# Side-chain replacements in a minibinder against a bacterial response regulator

The target was a two-component response regulator protein from Gammaproteobacteria: MNTSILLVDDHEIVRRGCRELLAHGDYHVTHEAASGEKAWRLFLSESPRVIVLDLSMDNMGGLEIVRRVHAHDTRTAVLVFTMHDDPTYATRALKAGAMGYITKTSPPESLLEGIEKVLKGSIYLSQDIAQAIALSELSIHDNPVKALSAREFEVFQLLVDGHSNPQIAQTLSLSHKSVSNYVLRIKHKLAADSIADLVRLAINQGLTKHNVVPDRRPSRSRSGRHPSSMA

The starting design was a 78-residue minibinder: DLERRYERSGPDLKFLRRVYARFLAARDAFYAENPEVAGDPDSPERQDADITDRILESALDNAIDRHARLRRAVRRAR

This is the structural model for those sequences.
Amino acid sequence: MNTSILLVDDHEIVRRGCRELLAHGDYHVTHEAASGEKAWRLFLSESPRVIVLDLSMDNMGGLEIVRRVHAHDTRTAVLVFTMHDDPTYATRALKAGAMGYITKTSPPESLLEGIEKVLKGSIYLSQDIAQAIALSELSIHDNPVKALSAREFEVFQLLVDGHSNPQIAQTLSLSHKSVSNYVLRIKHKLAADSIADLVRLAINQGLTKHNVVPDRRPSRSRSGRHPSSMA
Amino acid sequence: DLERRYERSGPDLKFLRRVYARFLAARDAFYAENPEVAGDPDSPERQDADITDRILESALDNAIDRHARLRRAVRRAR
Repeated sequence: MNTSILLVDDHEIVRRGCRELLAHGDYHVTHEAASGEKAWRLFLSESPRVIVLDLSMDNMGGLEIVRRVHAHDTRTAVLVFTMHDDPTYATRALKAGAMGYITKTSPPESLLEGIEKVLKGSIYLSQDIAQAIALSELSIHDNPVKALSAREFEVFQLLVDGHSNPQIAQTLSLSHKSVSNYVLRIKHKLAADSIADLVRLAINQGLTKHNVVPDRRPSRSRSGRHPSSMA
Repeated sequence: DLERRYERSGPDLKFLRRVYARFLAARDAFYAENPEVAGDPDSPERQDADITDRILESALDNAIDRHARLRRAVRRAR
């Protein structure tokens, strides 16, 4: 009768909008969290059937949450609902065990469609993500970030978001030596000499929430791109 | 805007079909050259191929459903 839904987003207005959308499909949010830490505690205590998860929240390692939920309870479906529209990040989330990936710029009905699909055990992708993933599969020269292991990608993402090696070690429950080894392997695989090289690569691939100096964002005046609705 | 989404949905569906077919052909060619990978469900290459198959198949199924829903919505609006 009732599908238990945990809604995770740090913006109360977004959560209110999600509650209204879900009510149109007769889904009622049973729990809410504004942080990854609270979301994890609620997952452990309440065992929700679906988690609607925003990856744009604080730096908890959103892919790590997906992987931990999947490993702990395969009955719980994680449906990512986020502003991140990069196909590499989306593919990584799905490989970590997410059952769906929906961008917040998608039509409102996408969230309901996603819930319906994941409850049936099927993967759901919003149209823009599905097209982006398909386009990335046509690339003759693979994005070098695709060569990173799951753990290397998690370390890479935290590095380019500005976390120190000790912070990365704490977030991922790794030793400082392990993080240093991952950083060396990441630099080797990506042919990068410095963290600055890694950051430039991530920006060029759309793999970071880069809100520093937004008026200096690289402009590609020769090519049109679908506008992002991110402010 | 509904009609614009419908008009895009047909080409989007055809594109996903083409990509999925190319993926399957590339996977099958790789397995023919690497039968030990094809036969080992624990190998990382096999696991990557299996999840990519699920992702692309699901994207195609979603696009089929989306196209059908948009067609019905456009017909009702007319």

The binder's helix 1 lay against target Q127, Q131, A134, L135 and L138. Its helix 3 ran from target L94 and K95, past the I123–L125 loop, to charged E113, E116 and K117. Throughout, residues numbered 78 or lower are the binder's, and higher ones are the target's. All structures and binding outcomes were computed predictions, not measurements.

1. The first mutant was R54F/R69F, both in helix 3. R54 had rested on target I123, and R69 had formed salt bridges with E113 and E116. Under these replacements, predicted binding was far worse than at the start. No reliable pose emerged. Phenylalanine cannot pair with glutamates, a plausible cost, though neither replacement was tested alone.

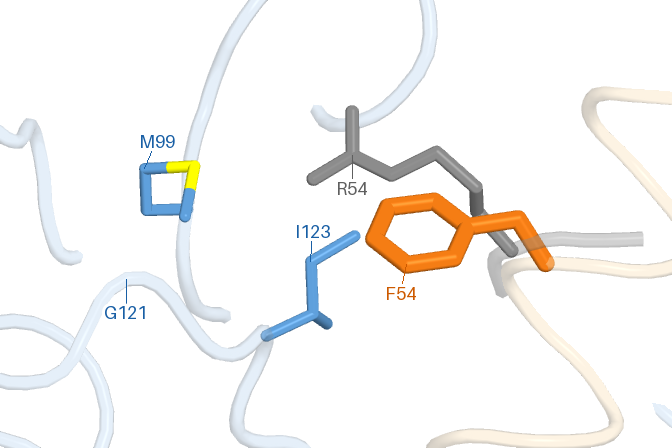
R54F near target M99, G121 and I123, with the old side chain gray, the new one orange and target residues blue. Only one of the repeated predictions is pictured each time, with dashes for its possible hydrogen bonds; the description keeps to bonds found in a majority of the models.

2. F15G/R66Q altered both helices. F15 had nestled against target Q131, A134, L135 and L138, while R66 had touched Q127 and hydrogen-bonded to the L125 backbone. The pair appeared highly detrimental to predicted binding. The complex could not be modelled with confidence. Glycine removes the ring and weakens helices, and glutamine has less reach than arginine, so either could have contributed.

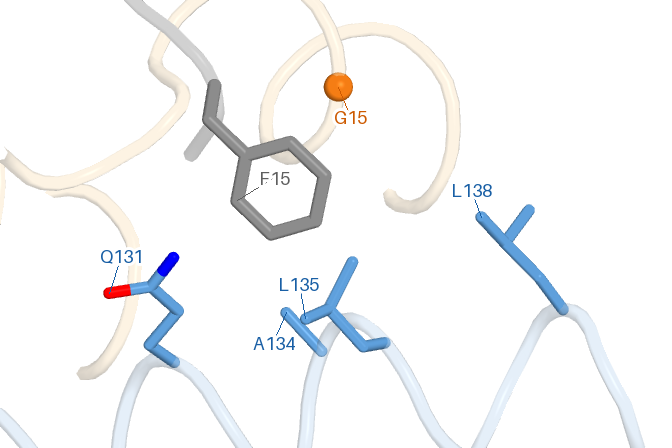
F15G beside target Q131, A134, L135 and L138.

3. I51F replaced a helix 3 isoleucine that had touched only target K95. Next to the starting design, this mutant was predicted to bind better. F51 reached T91 and L94 as well as K95, suggesting that the broad ring covered nonpolar surface that isoleucine had missed. It became the best design so far.

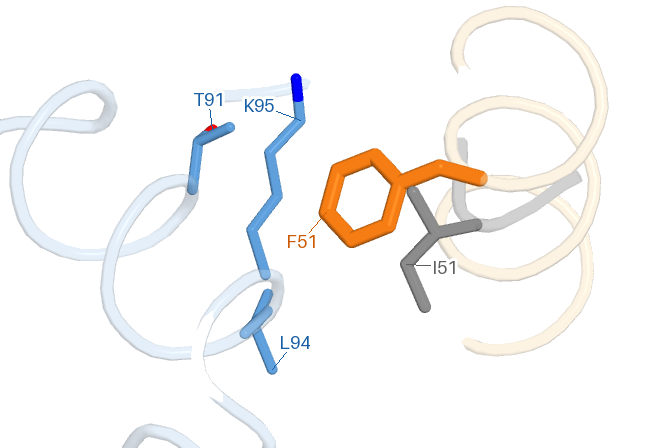
I51F beside target T91, L94 and K95.

4. V19Y/S58T/D61Q came next. V19 had contacted target A134 and L138, S58 had sat against I123, and D61 had paired with K117. With all three replacements present, the binder's hold was expected to loosen greatly. No dependable pose was found. Crowding at 19 or 58 and the lost charge at 61 were all possible causes.

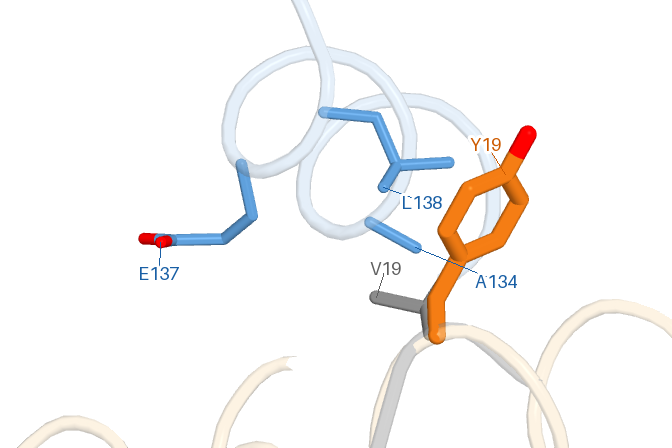
V19Y, laid onto the earlier design's pose, near target A134, E137 and L138.

5. R22E/F51Y changed a helix 1 arginine that grazed target L138 and the ring lying on T91, L94 and K95. I would call this mutant a loser for predicted binding. Y51 hydrogen-bonded to the backbone of L94 and K95 but left T91, and E22 still only brushed L138. The D61–K117 and R69–E113 salt bridges disappeared. Satisfying the hydroxyl may have displaced helix 3, although the charge reversal could also have mattered.

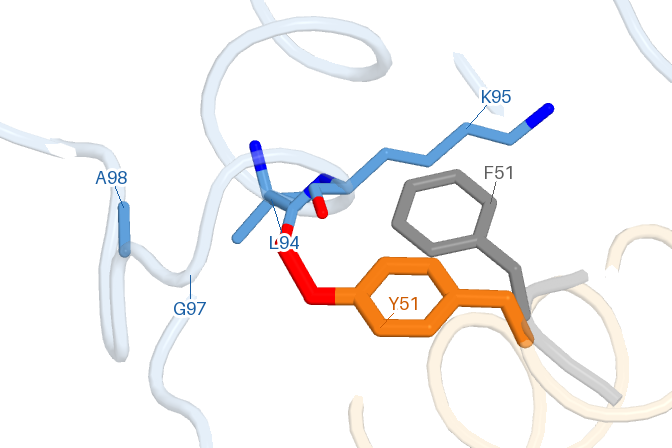
F51Y near target L94, K95, G97 and A98, with the old binder laid onto the new pose.

6. F15I/N62D replaced the ring spanning target Q131 to L138 and a helix 3 asparagine that had touched Y124 and hydrogen-bonded to the backbone of I123 and L125. The modelled interface was much less stable afterward. The binder shifted, I15 kept only Q131, and D62 paired with K117. Aspartate lacks asparagine's hydrogen-bond donor, which may explain why it left the loop backbone.

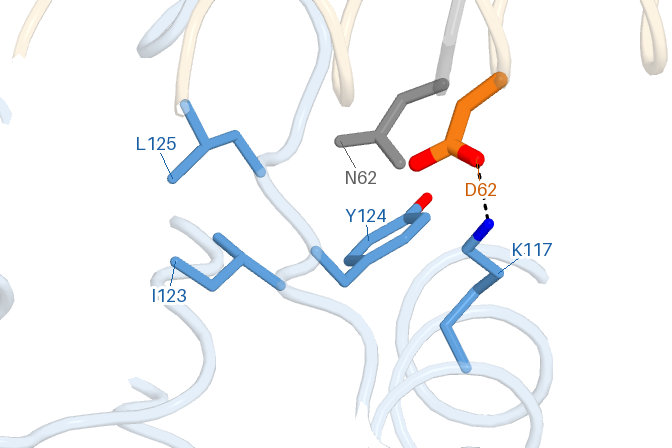
N62D among target K117, I123, Y124 and L125.

7. R5S/L16I lay in helix 1, where R5 had formed a salt bridge with target E109 and L16 had skimmed A130 and A134. Under this pair, predicted binding fell sharply. There was no trustworthy pose to inspect. Serine cannot sustain the salt bridge, and beta-branched isoleucine suits helices less well than leucine, but their effects could not be separated.

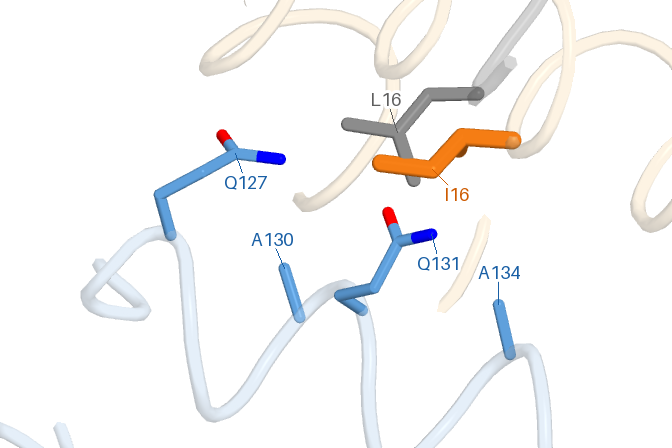
L16I near target Q127, A130, Q131 and A134.

8. E45D shortened a helix 3 residue with no consistent target contact. It appeared inconsequential for predicted binding. D45 made only glancing contact with target R185 and K189, probably too peripheral to matter. The I51F mutant remained the best design so far.

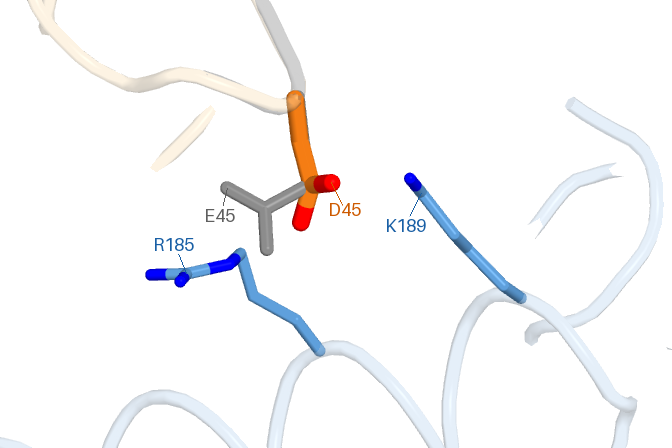
E45D near target R185 and K189, with the old binder laid onto the new pose.

9. F15S removed the ring from target Q131, A134, L135 and L138, with no accompanying replacement. Next to the best design so far, the mutant was predicted to bind worse. S15 hydrogen-bonded to Q131, but the pose moved and F51 lost T91. A small polar group apparently could not substitute for broad hydrophobic packing, consistent with the glycine and isoleucine mutants.

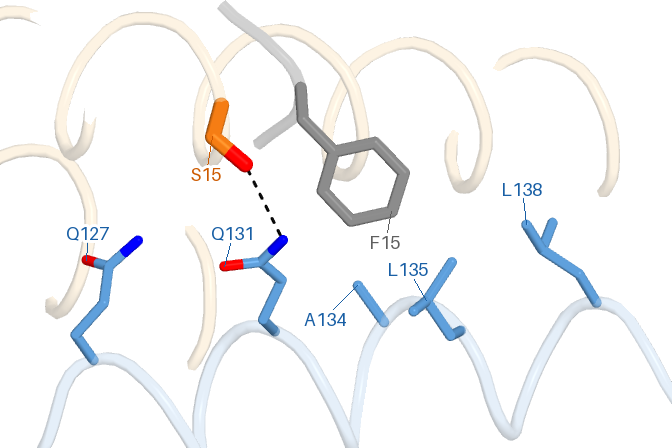
F15S beside target Q127, Q131, A134, L135 and L138.

10. R22L/R54W replaced the arginines lightly touching target L138 and resting on I123, respectively. With both replacements present, the predicted hold loosened. L22 settled against L138, and W54 kept I123 while adding R225, H226, P227 and M230 near the target's C terminus. The binder moved, however, and F15 lost L138. Contacts with a possibly flexible tail may have been poor compensation for disturbing the main site.

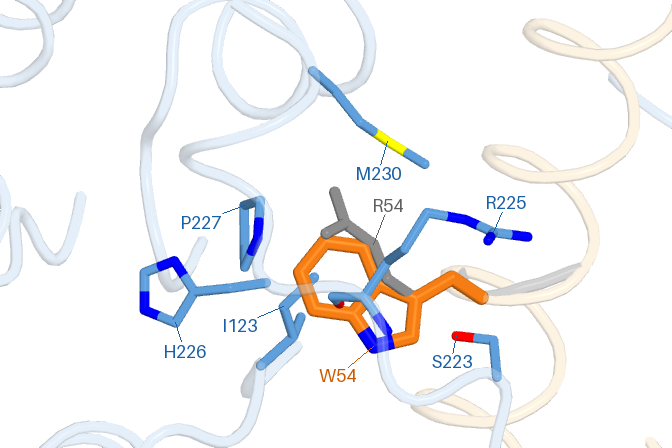
R54W near target I123, R225, H226, P227 and M230, with the old binder laid onto the new pose.

11. R5A/F51A truncated the partner of target E109 and the ring on T91, L94 and K95. I would call it a heavy loser for predicted binding. A5 made no lasting contact, and A51 retained only K95. The loss of packing fit the lesson of I51F, but the missing salt bridge may have shared the blame.

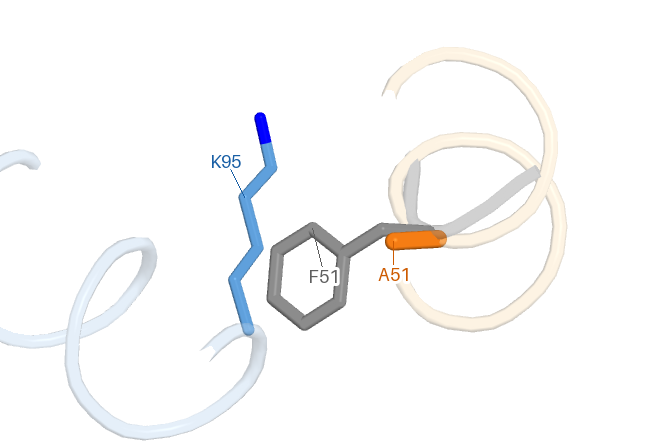
F51A beside target K95, with the old binder laid onto the new pose.

12. L16S/R54I changed the leucine near target A130 and A134 and the arginine on I123. The resulting interface was predicted to be far less stable. S16 hydrogen-bonded to Q127, I54 scarcely reached I123, and F15 lost A134 and L138. L16 may have helped position its neighbouring ring, though position 54 changed too.

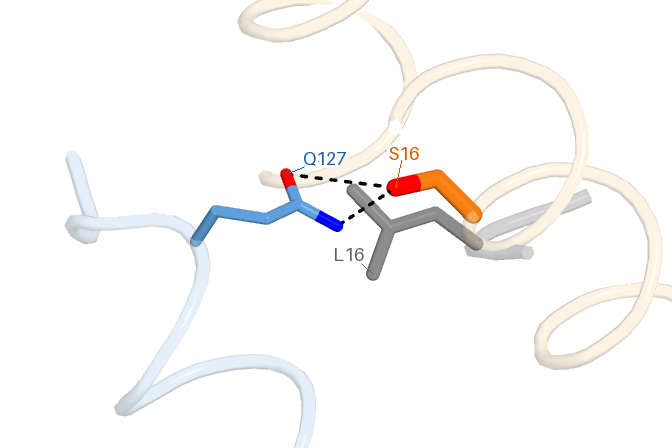
L16S beside target Q127, with the old binder laid onto the new pose.

13. R18Y/A63S/A73R replaced one residue in helix 1 and two in helix 3, none of which had held a target contact. Under these replacements, predicted binding was better. R73 formed a salt bridge with target E109, Y18 brushed L138, and S63 stayed out of contact. Extending the charge pairing was an attractive explanation, but no mutant isolated it. All three joined I51F in the best design so far.

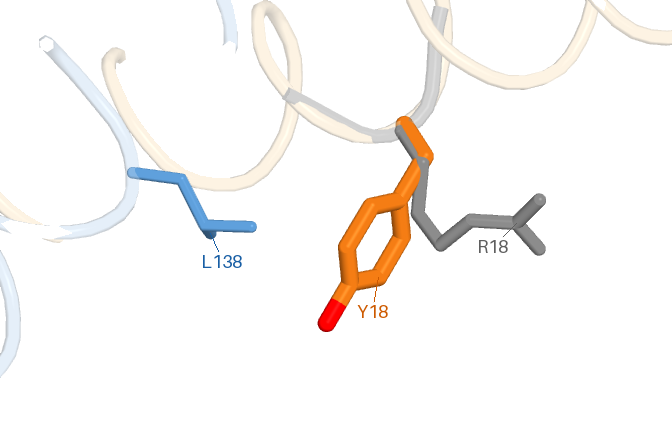
R18Y near target L138, with the old binder laid onto the new pose.

14. R66F replaced the helix 3 arginine that had touched target Q127 and hydrogen-bonded to the L125 backbone. It appeared detrimental to predicted binding. F66 still lay against Q127, but the hydrogen bond vanished and the pose shifted. Together with the earlier R66Q-containing mutant, this suggested that the position needed a long hydrogen-bond donor.

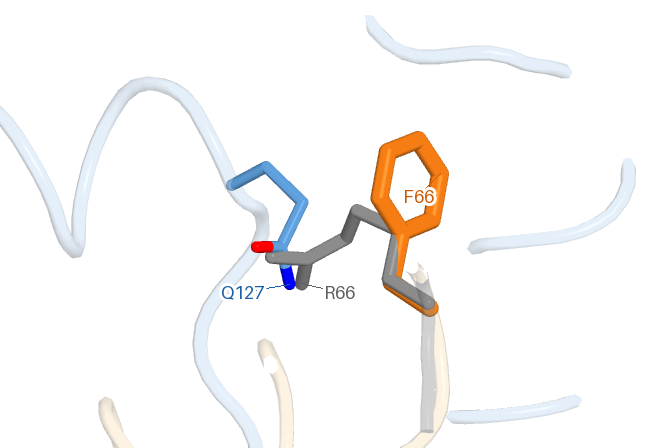
R66F beside target Q127, with the old binder laid onto the new pose.

15. D12R/R22E reversed two charges in helix 1. D12 had hydrogen-bonded to target Q127 and Q131, while R22 by now contacted L138 and paired with D142. Next to the best design so far, this mutant had worse predicted binding. In a shifted pose, R12 gained a salt bridge with E154 but no longer hydrogen-bonded to the glutamines, and E22 lost contact. Either loss could have outweighed the new pairing.

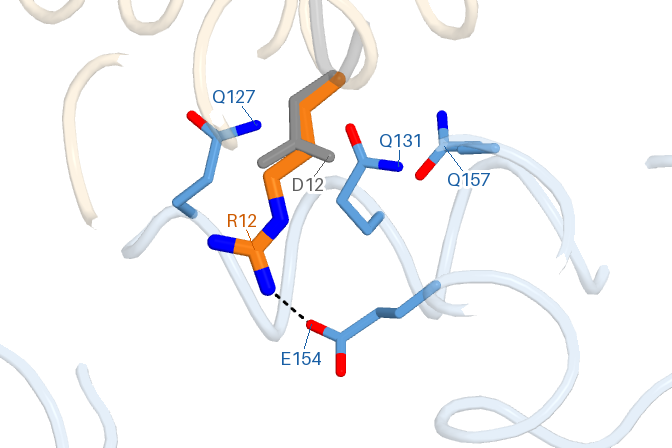
D12R near target Q127, Q131, E154 and Q157, with the old binder laid onto the new pose.

16. A49Y enlarged a helix 3 residue that had no stable target contact. With tyrosine present, the binder's hold was expected to stay about the same. Y49 also failed to engage the target. Binder F30 gained target H188, while several contacts, including the D48–K95 salt bridge, lapsed without evident net cost. The replacement was not kept.

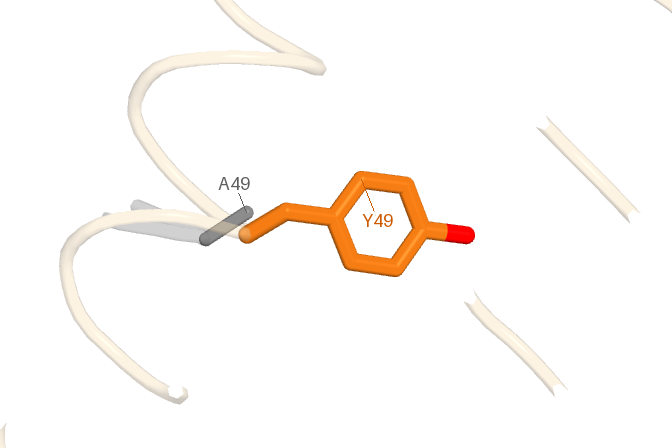
A49Y, with no target residue close enough to be drawn.

17. D12E/D48E lengthened two acidic side chains. D12 had hydrogen-bonded to target Q127 and Q131, and D48 had paired with K95. I would call this mutant a winner for predicted binding. The pose shifted, with E12 still engaging both glutamines, Q131 now through a backbone hydrogen bond, and E48 retaining K95. Extra reach may have eased the fit, but the contacts did not clearly explain the gain. Both replacements were kept.

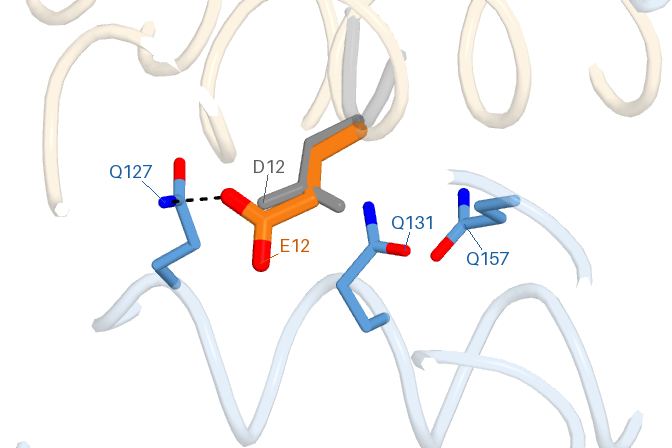
D12E near target Q127, Q131 and Q157, with the old binder laid onto the new pose.

The best design overall carried D12E/R18Y/D48E/I51F/A63S/A73R. It had a confidently modelled interface and was predicted to bind far better than the start: DLERRYERSGPELKFLRYVYARFLAARDAFYAENPEVAGDPDSPERQEADFTDRILESALDNSIDRHARLRRRVRRAR

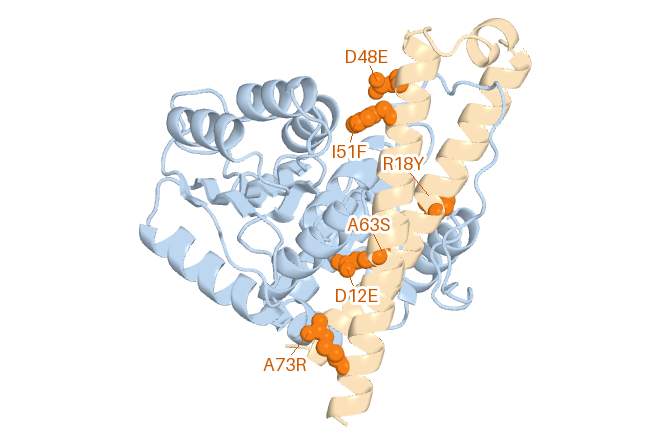
The final complex, with the target pale blue, the binder pale orange and side chains that differ from the start as orange spheres.

The predictions favored a binder with two aromatic anchors: F15 on target A134, L135 and L138, and F51 on T91, L94 and K95. Nonpolar L16, V19 and I55 supplied the surrounding packing. Between the anchors, the best design used hydrogen-bond donors, N62 and R66, against the backbone of the I123–L125 loop. Single replacements gave the clearest support for F15, F51 and R66.

Around this core, the predictions favored complementary polar groups: arginines at 5, 69 and 73 facing target E109, E113 and E116, acids at 48, 61 and 65 facing K95 and K117, and glutamate at 12 beside Q127 and Q131. They argued against shrinking either anchor or putting a nonpolar ring at 66. More tentatively, since these replacements never came alone, they discouraged removing established salt bridges, making 22 acidic or exchanging R54 for a hydrophobic residue.